Side-chain substitutions in a minibinder against a DinB family protein

A binder for this site has to cover greasy aromatic and methionine side chains while also satisfying the charged groups and exposed backbone beside them. Burying nonpolar surface is generally favorable, but taking water away from a polar group is costly unless it finds a new partner. The target is a DinB family protein from Candidatus Thorarchaeota, and the binder is a helical protein of 77 residues. All structures and binding outcomes here come from prediction rather than measurement.

Target sequence: MSKLSKILVEMFKRESEQARFVLEAAKDAEVKFSPYEGMRSLLDLVNHLAQIPIIDFKFYTKEFETFEQVQEWEKKLRRSDIPKLLDVFDDGVKTIMKYIENLSDAEILKNNLKAFYEQGPDKNWAQYLPDTTTHLAMHKMQLWMYLKLAGVPVSMWTYYGVPR

Starting binder: SALEEAKKVAIQIVKSEAKNDGDDDSDDELREIGEEIVELAQKKGLLDVSSDNKYRQLIALFDQFKNPKALLKFLKQ

Here is the predicted structure of the unmutated complex.
Amino acid sequence: MSKLSKILVEMFKRESEQARFVLEAAKDAEVKFSPYEGMRSLLDLVNHLAQIPIIDFKFYTKEFETFEQVQEWEKKLRRSDIPKLLDVFDDGVKTIMKYIENLSDAEILKNNLKAFYEQGPDKNWAQYLPDTTTHLAMHKMQLWMYLKLAGVPVSMWTYYGVPR
Amino acid sequence: SALEEAKKVAIQIVKSEAKNDGDDDSDDELREIGEEIVELAQKKGLLDVSSDNKYRQLIALFDQFKNPKALLKFLKQ
Repeated sequence: MSKLSKILVEMFKRESEQARFVLEAAKDAEVKFSPYEGMRSLLDLVNHLAQIPIIDFKFYTKEFETFEQVQEWEKKLRRSDIPKLLDVFDDGVKTIMKYIENLSDAEILKNNLKAFYEQGPDKNWAQYLPDTTTHLAMHKMQLWMYLKLAGVPVSMWTYYGVPR
Repeated sequence: SALEEAKKVAIQIVKSEAKNDGDDDSDDELREIGEEIVELAQKKGLLDVSSDNKYRQLIALFDQFKNPKALLKFLKQ
């Protein structure tokens, strides 16, 4: 594994592991819970979080040309069962890990990626993989708060993926 | 302009959601919803159209709400 891919992958892997702990804890929550009028339900949030790895990957690698195609994949990947959502999440993480860990530093810095809705020049994995890591962190924190407000006994140890 | 770029993406998202939901609103109504979301989000400091990550900000806003009309209702408060 190249030096740059090792750094990027370690950060992504750590965040993914922490997000997975919080996602697993959602099995105990009311799936219809929503903290505010008009905001998405817990069920919608856990589906979104579980799908981040594979959907972001498909955005960056130009597999999507329209938002309708994104919605078709989101419906295909939708699950009502947390163990099955963990499978969706794990498969997406594995896809990213296998792709990135085999890249040289030059390949990571190659500007050949772009989500279809963005304007401007192509980007590279050193720009996009941190965006996915941040995206996971944002929704991991959001899910942890949903669970706390929904009455699930989560703690900061749940959030950081530390066994108690 | 950066503003018009953000509006184009918002309109695409609004139209895609309406099609998925079977919404009967006209193309003009959907365009106005997308434009108003961007304008209000920028006014409230929830979207920076000059930012390199404006599209991530915009998509994140849409993702928080059940649908674009719920997002627009929130922004009007």

At the start, binder helix 1 lies against target Phe67 and Gln71, and helix 3 against Tyr117 and Met138. The end of helix 3, the next loop and helix 4 follow the target loop from Tyr36 to Arg40. Each mutant is made from, and compared with, the current lead, meaning the best design so far.

The predicted outcome of E5N is no real change in binding. Binder Glu5, in helix 1, rests against target Gln119, and the shorter, uncharged asparagine does the same, so this contact seems not to need a charge. Elsewhere, binder Phe74 and Gln77 let go of target Tyr36. The starting design remains the current lead.

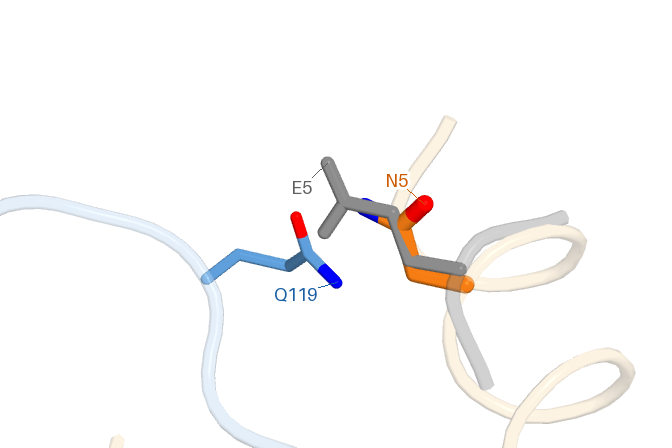
E5N beside target Gln119, with the old side chain in gray, the new one in orange and the target in blue. The close-ups each come from a single predicted structure, whose polar contacts are dashed; some don't hold up in repeat predictions, and the text doesn't count them.

In a word, the prediction for E17G is neutral. Binder Glu17 only grazes target Gln71, as does glycine, so there is little contact to lose. Glycine usually destabilizes a helix, but no net penalty shows here. The substitution is not kept.

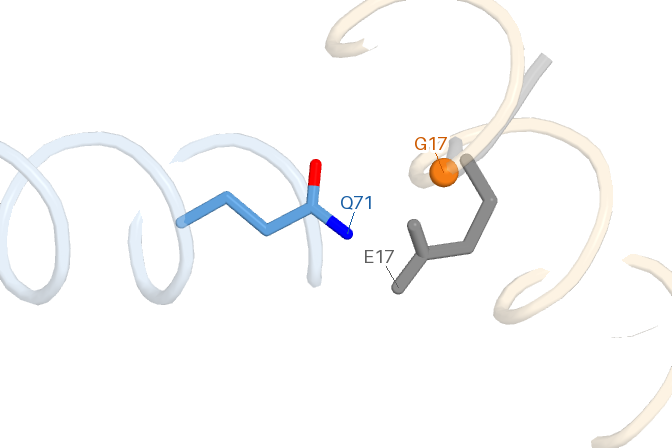
E17G near target Gln71.

As a result of V9A and R56D, much of the predicted affinity is lost, and the binder can no longer be placed reliably. Binder Val9 sits against target Phe67 and Tyr117, which alanine would cover less well. Binder Arg56 lies near target Asp131, which could repel an aspartate. Either change could be responsible, and both are dropped.

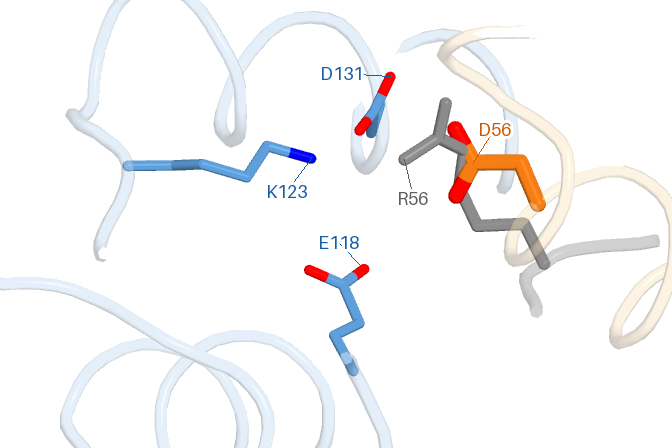
R56D with target Glu118, Lys123 and Asp131.

Note that E5A with F74D is expected to leave the strength of the complex about unchanged. Binder Ala5 hardly reaches target Gln119, and Asp74 gives up the contact that phenylalanine makes with target Tyr36. Both contacts therefore look dispensable, although a new hydrogen bond from binder Asp63 to target His48 may compensate. The current lead stands.

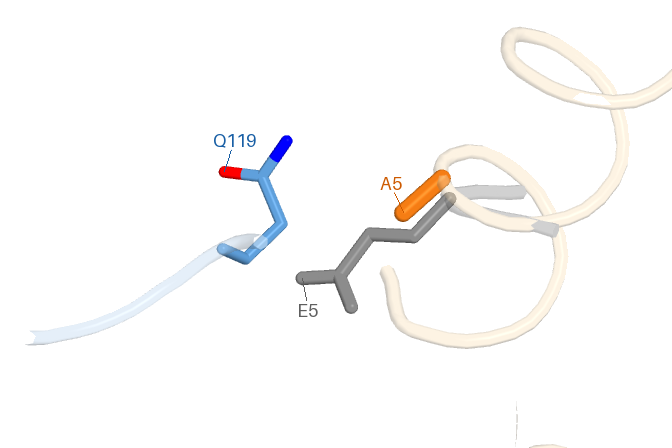
E5A beside target Gln119.

With E5N and S16A in place, predicted binding rises. Binder Ser16 hydrogen-bonds to target Gln71, whereas alanine nestles against Phe67 and Glu68. Since E5N alone is neutral, S16A probably supplies the gain: a methyl group suits an aromatic neighbor, and alanine favors a helix more than serine does. Both substitutions enter the current lead.

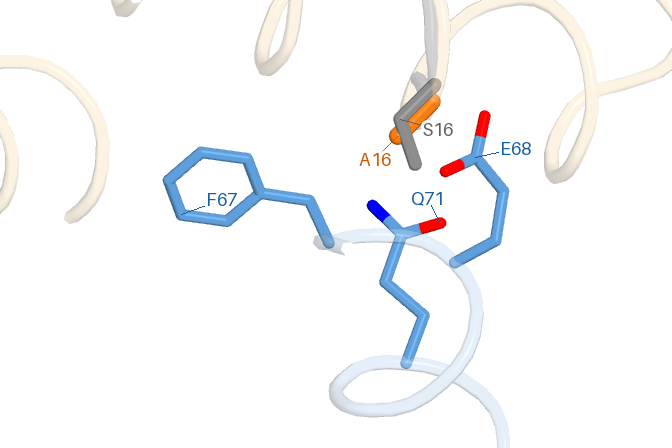
S16A among target Phe67, Glu68 and Gln71.

The outcome of Q12I is a loss of predicted binding. Both side chains lie against target Phe67, and binder Asp63 even gains a salt bridge to target Arg40, so the contacts do not explain the loss. A greasier neighbor for an aromatic ring is not automatically a better one, and the binder keeps Gln12.

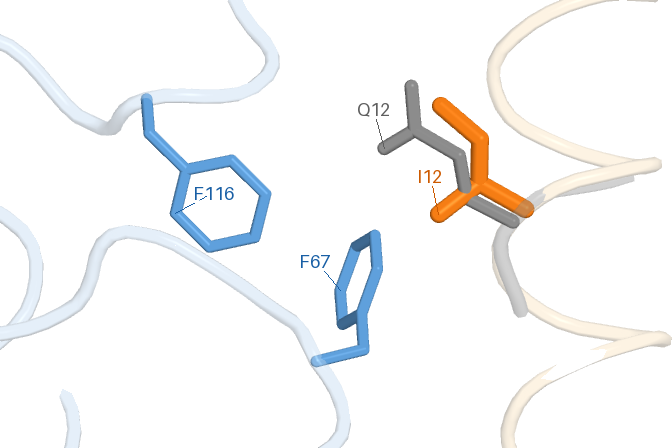
Q12I with target Phe67 and Phe116.

Summed up briefly, E17A with F65D is predicted to be far worse, with no dependable bound arrangement. Binder Phe65 covers target Gly38 and Met39, where aspartate would put a charge against largely nonpolar surface. Because binder position 17 tolerates glycine, F65D is the likelier cause, though it is not tested alone. Neither is kept.

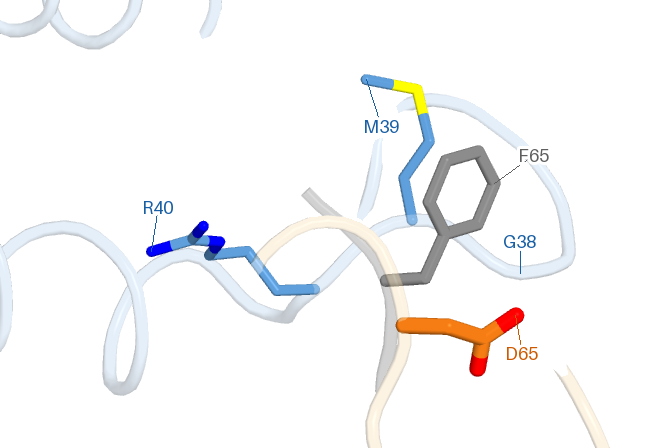
F65D beside target Gly38, Met39 and Arg40.

As a result of R56H and I59M, computed affinity is neither gained nor lost. In the current lead, binder Arg56 forms a salt bridge with target Asp56 and hydrogen bonds with Tyr60 and His135, all of which histidine forfeits. Binder position 59 shifts from target Tyr117 to Phe67, and binder Asp63 pairs with target Arg40. These gains may offset the losses, and the current lead is unchanged.

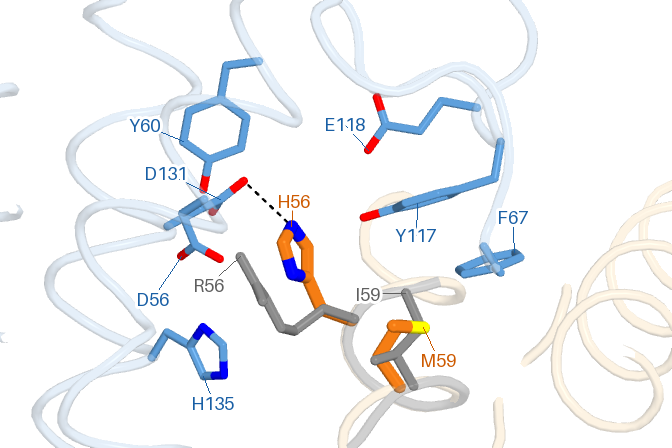
R56H and I59M with target residues including Asp56, Tyr60, Phe67, Tyr117 and His135.

R56F with K66E is expected to leave the complex about as stable as before. Binder Phe56 trades arginine's polar bonds for packing against target His135 and Met138, perhaps an even exchange. Binder Glu66 loses touch with target Met39 but retains the hydrogen bond to Gly38, which uses only backbone atoms. The pair is not carried forward.

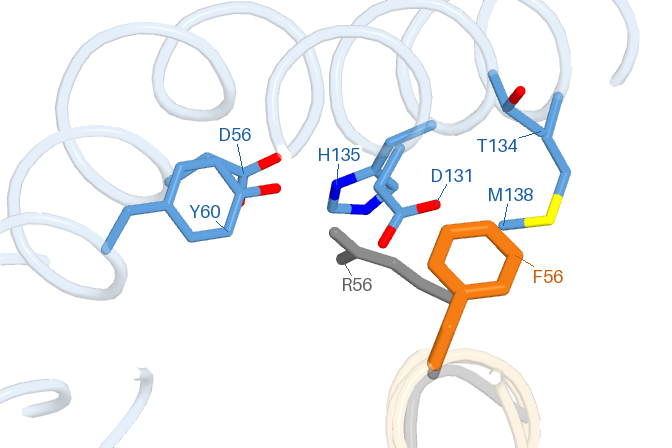
R56F with target Asp56, Tyr60, Asp131, Thr134, His135 and Met138.

With A60I in place, modelled binding stays level. Binder Ala60, in helix 3, scarcely reaches target Met138, while isoleucine makes full contact. That extra nonpolar contact is apparently not enough to help, and the substitution is set aside.

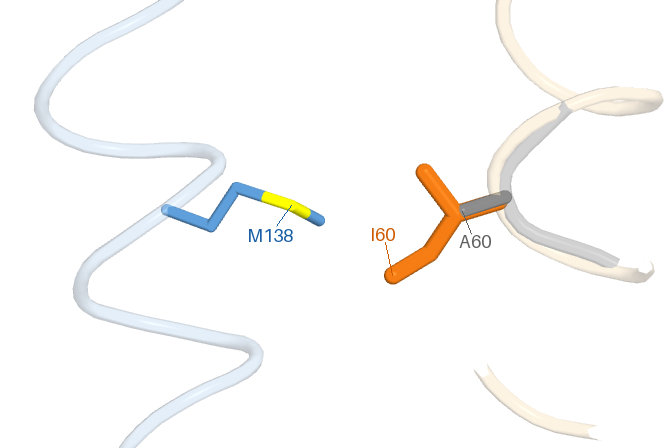
A60I beside target Met138.

The outcome of A60N is a predicted gain in binding. Asparagine also reaches target Met138, and binder Arg56 adds a salt bridge to target Asp131. Since isoleucine meets the same methionine without benefit, the gain may come from a polar amide suiting these surroundings, or from the added salt bridge. Asn60 joins the current lead.

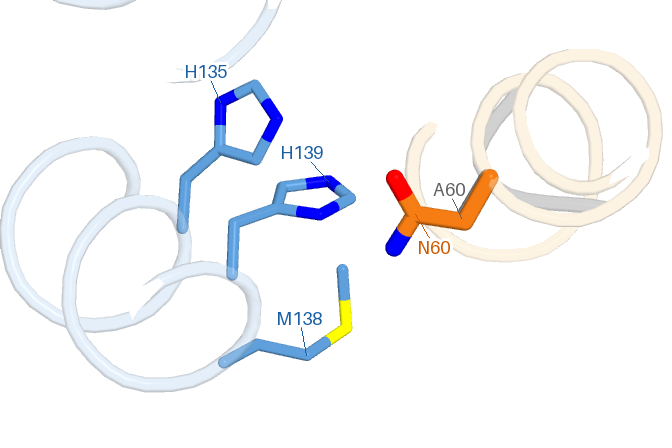
A60N with target His135, Met138 and His139.

In short, the prediction for N5I with K66F is much worse. Binder Ile5 still touches target Gln119, and Phe66 keeps the backbone bond to target Gly38. Binder Tyr55 moves its hydrogen bond from the side chain of target Gln119 to its backbone. So small a shift does not account for so large a loss, and neither substitution can be singled out. Both are discarded.

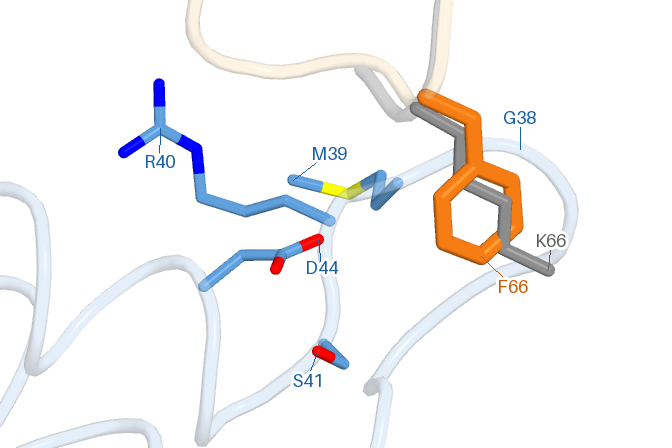
K66F with target Gly38, Met39, Arg40, Ser41 and Asp44.

As a result of K73R, predicted affinity is essentially unaltered. Binder Lys73, in helix 4, forms a salt bridge with target Glu37, whereas arginine finds no lasting partner despite having the same charge. The bridge may be worth little, as is common where water competes for the charges. Lysine stays.

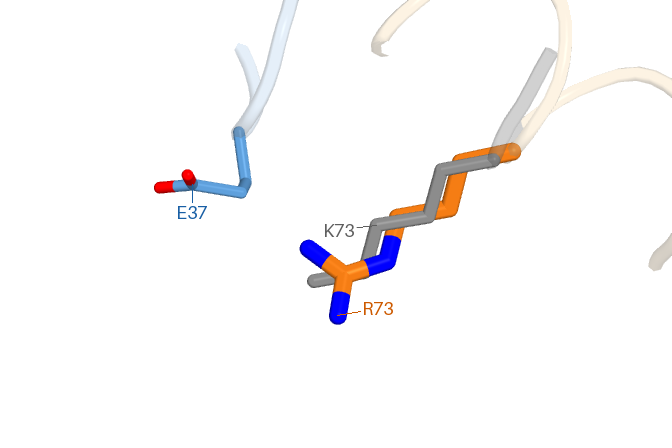
K73R near target Glu37.

Note that K66G with Q77I is expected to weaken the complex greatly. Binder Gly66 loses the backbone bond to target Gly38, binder Gln64 loses its backbone bond to target Arg40, and binder Phe65 leaves target Gly38 and Met39. Glycine's flexibility plausibly loosens the whole loop. Binder Ile77 also gives up the hydrogen bond to target Tyr36, but earlier mutants shed that bond harmlessly, which points toward K66G without isolating it. Neither is retained.

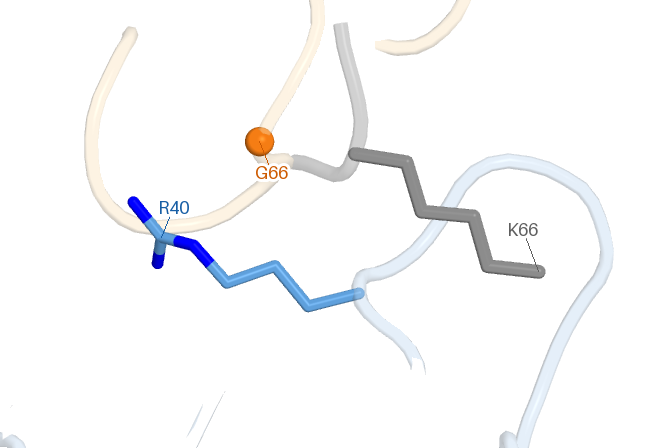
K66G near target Arg40, with the old binder laid onto the new pose.

With Y55S and A70H in place, computed binding falls. Binder Tyr55 spans target Tyr117, Glu118 and Gln119, whereas serine reaches only Tyr117, hydrogen-bonding to its backbone. Binder His70 rests on target Gly38 just as alanine does. Losing the broad ring is a reasonable explanation, though the bridge from binder Arg56 to target Asp131 also disappears. The current lead holds.

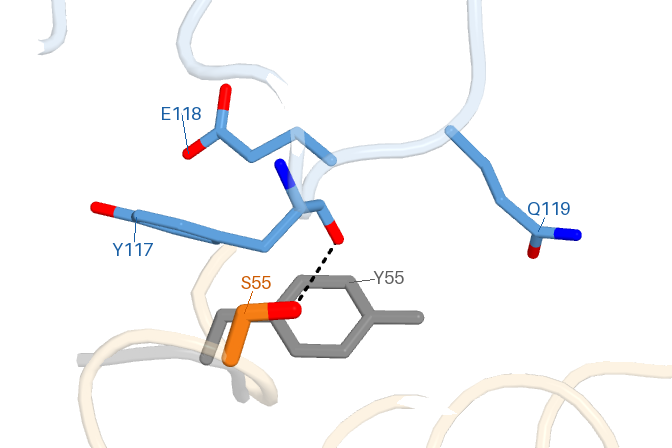
Y55S beside target Tyr117, Glu118 and Gln119.

The outcome of V9F with A16T is a large loss of predicted binding. Binder Phe9 still meets target Phe67 and Tyr117, and Thr16 keeps Phe67 while exchanging Glu68 for Gln71. In helix 3, binder Ile59 parts from target Tyr117, and Arg56 loses its bridge to target Asp131. Extra bulk on helix 1 may be wedging the surfaces apart. Both substitutions are dropped.

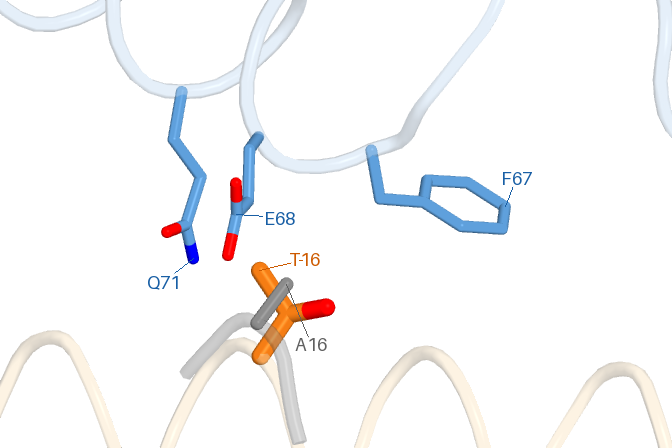
A16T among target Phe67, Glu68 and Gln71.

The one-word forecast for E17K with I59V is worse. Binder position 17 remains at the fringe of target Gln71, but valine, a carbon smaller than isoleucine, no longer reaches target Tyr117. Binder Tyr55 and Arg56 also lose polar bonds to target Gln119 and Asp131, respectively. The smaller side chain is the likelier cause, although the charge reversal may contribute. Neither is adopted.

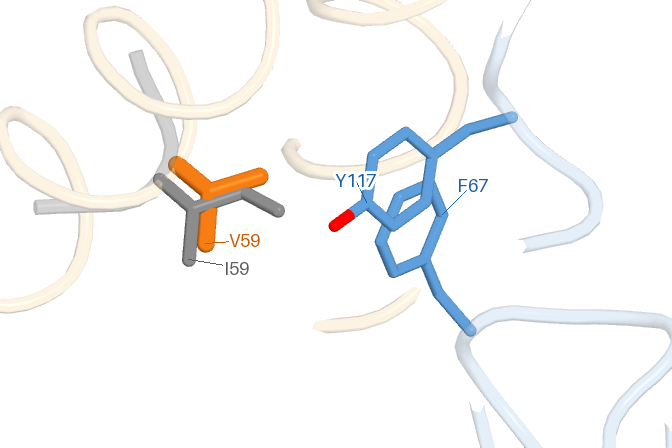
I59V with target Phe67 and Tyr117.

As a result of A6V and A70Y, predicted affinity is gained. Binder position 6 has no consistent target contact before or after, and Tyr70 lies on target Gly38 as alanine does, so the contacts leave the gain unexplained. A flat ring might cover the glycine more fully, or valine might improve the binder's internal packing. Both pass into the current lead.

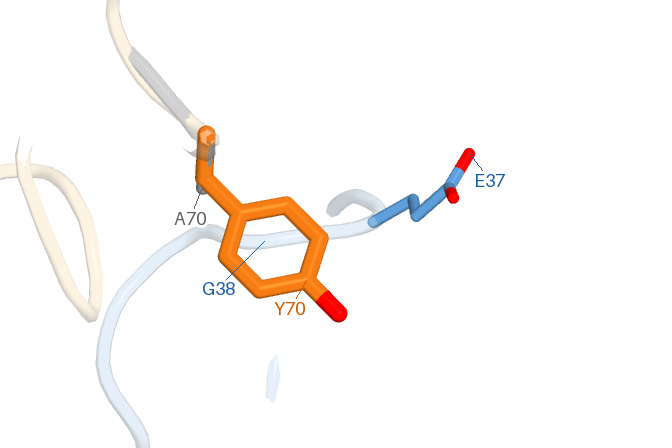
A70Y beside target Glu37 and Gly38.

This mutant is the best design overall. It carries E5N, A6V, S16A, A60N and A70Y, has a confidently modelled interface, and is predicted to bind far better than the start.

Final binder: SALENVKKVAIQIVKAEAKNDGDDDSDDELREIGEEIVELAQKKGLLDVSSDNKYRQLINLFDQFKNPKYLLKFLKQ

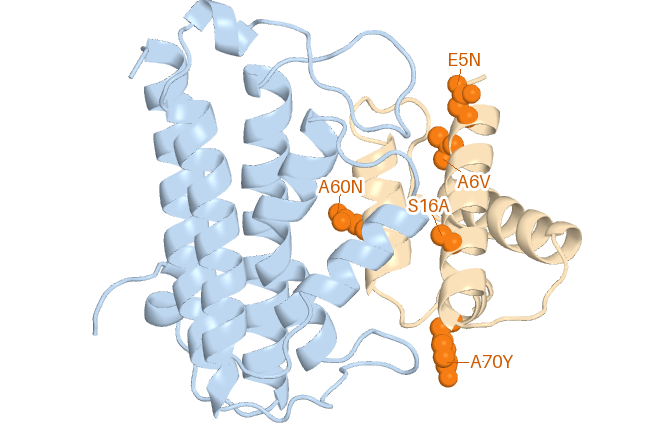
The final complex, with the target in pale blue, the binder in pale orange and side chains that differ from the start as orange spheres.

The predictions favor a closely fitted cover for target Phe67 and Tyr117: valine at binder position 9, alanine at 16, tyrosine at 55 and isoleucine at 59, with glutamine preferred to isoleucine at 12. Near target Met138, they favor asparagine at binder position 60 over alanine or isoleucine. Along target Gly38 to Arg40, they favor intact backbone hydrogen bonds from binder positions 64 and 66, with nonpolar Phe65 between them. Binder Tyr70 is favored in combination with Val6, while the contacts of binder positions 73, 74 and 77 appear expendable.

The predictions argue against resizing binder Val9, shrinking Tyr55 or Ile59, placing aspartate at 56 or 65, and putting glycine or phenylalanine at 66. Each of those warnings comes from a mutant with paired substitutions, so the blame on any single position remains an inference.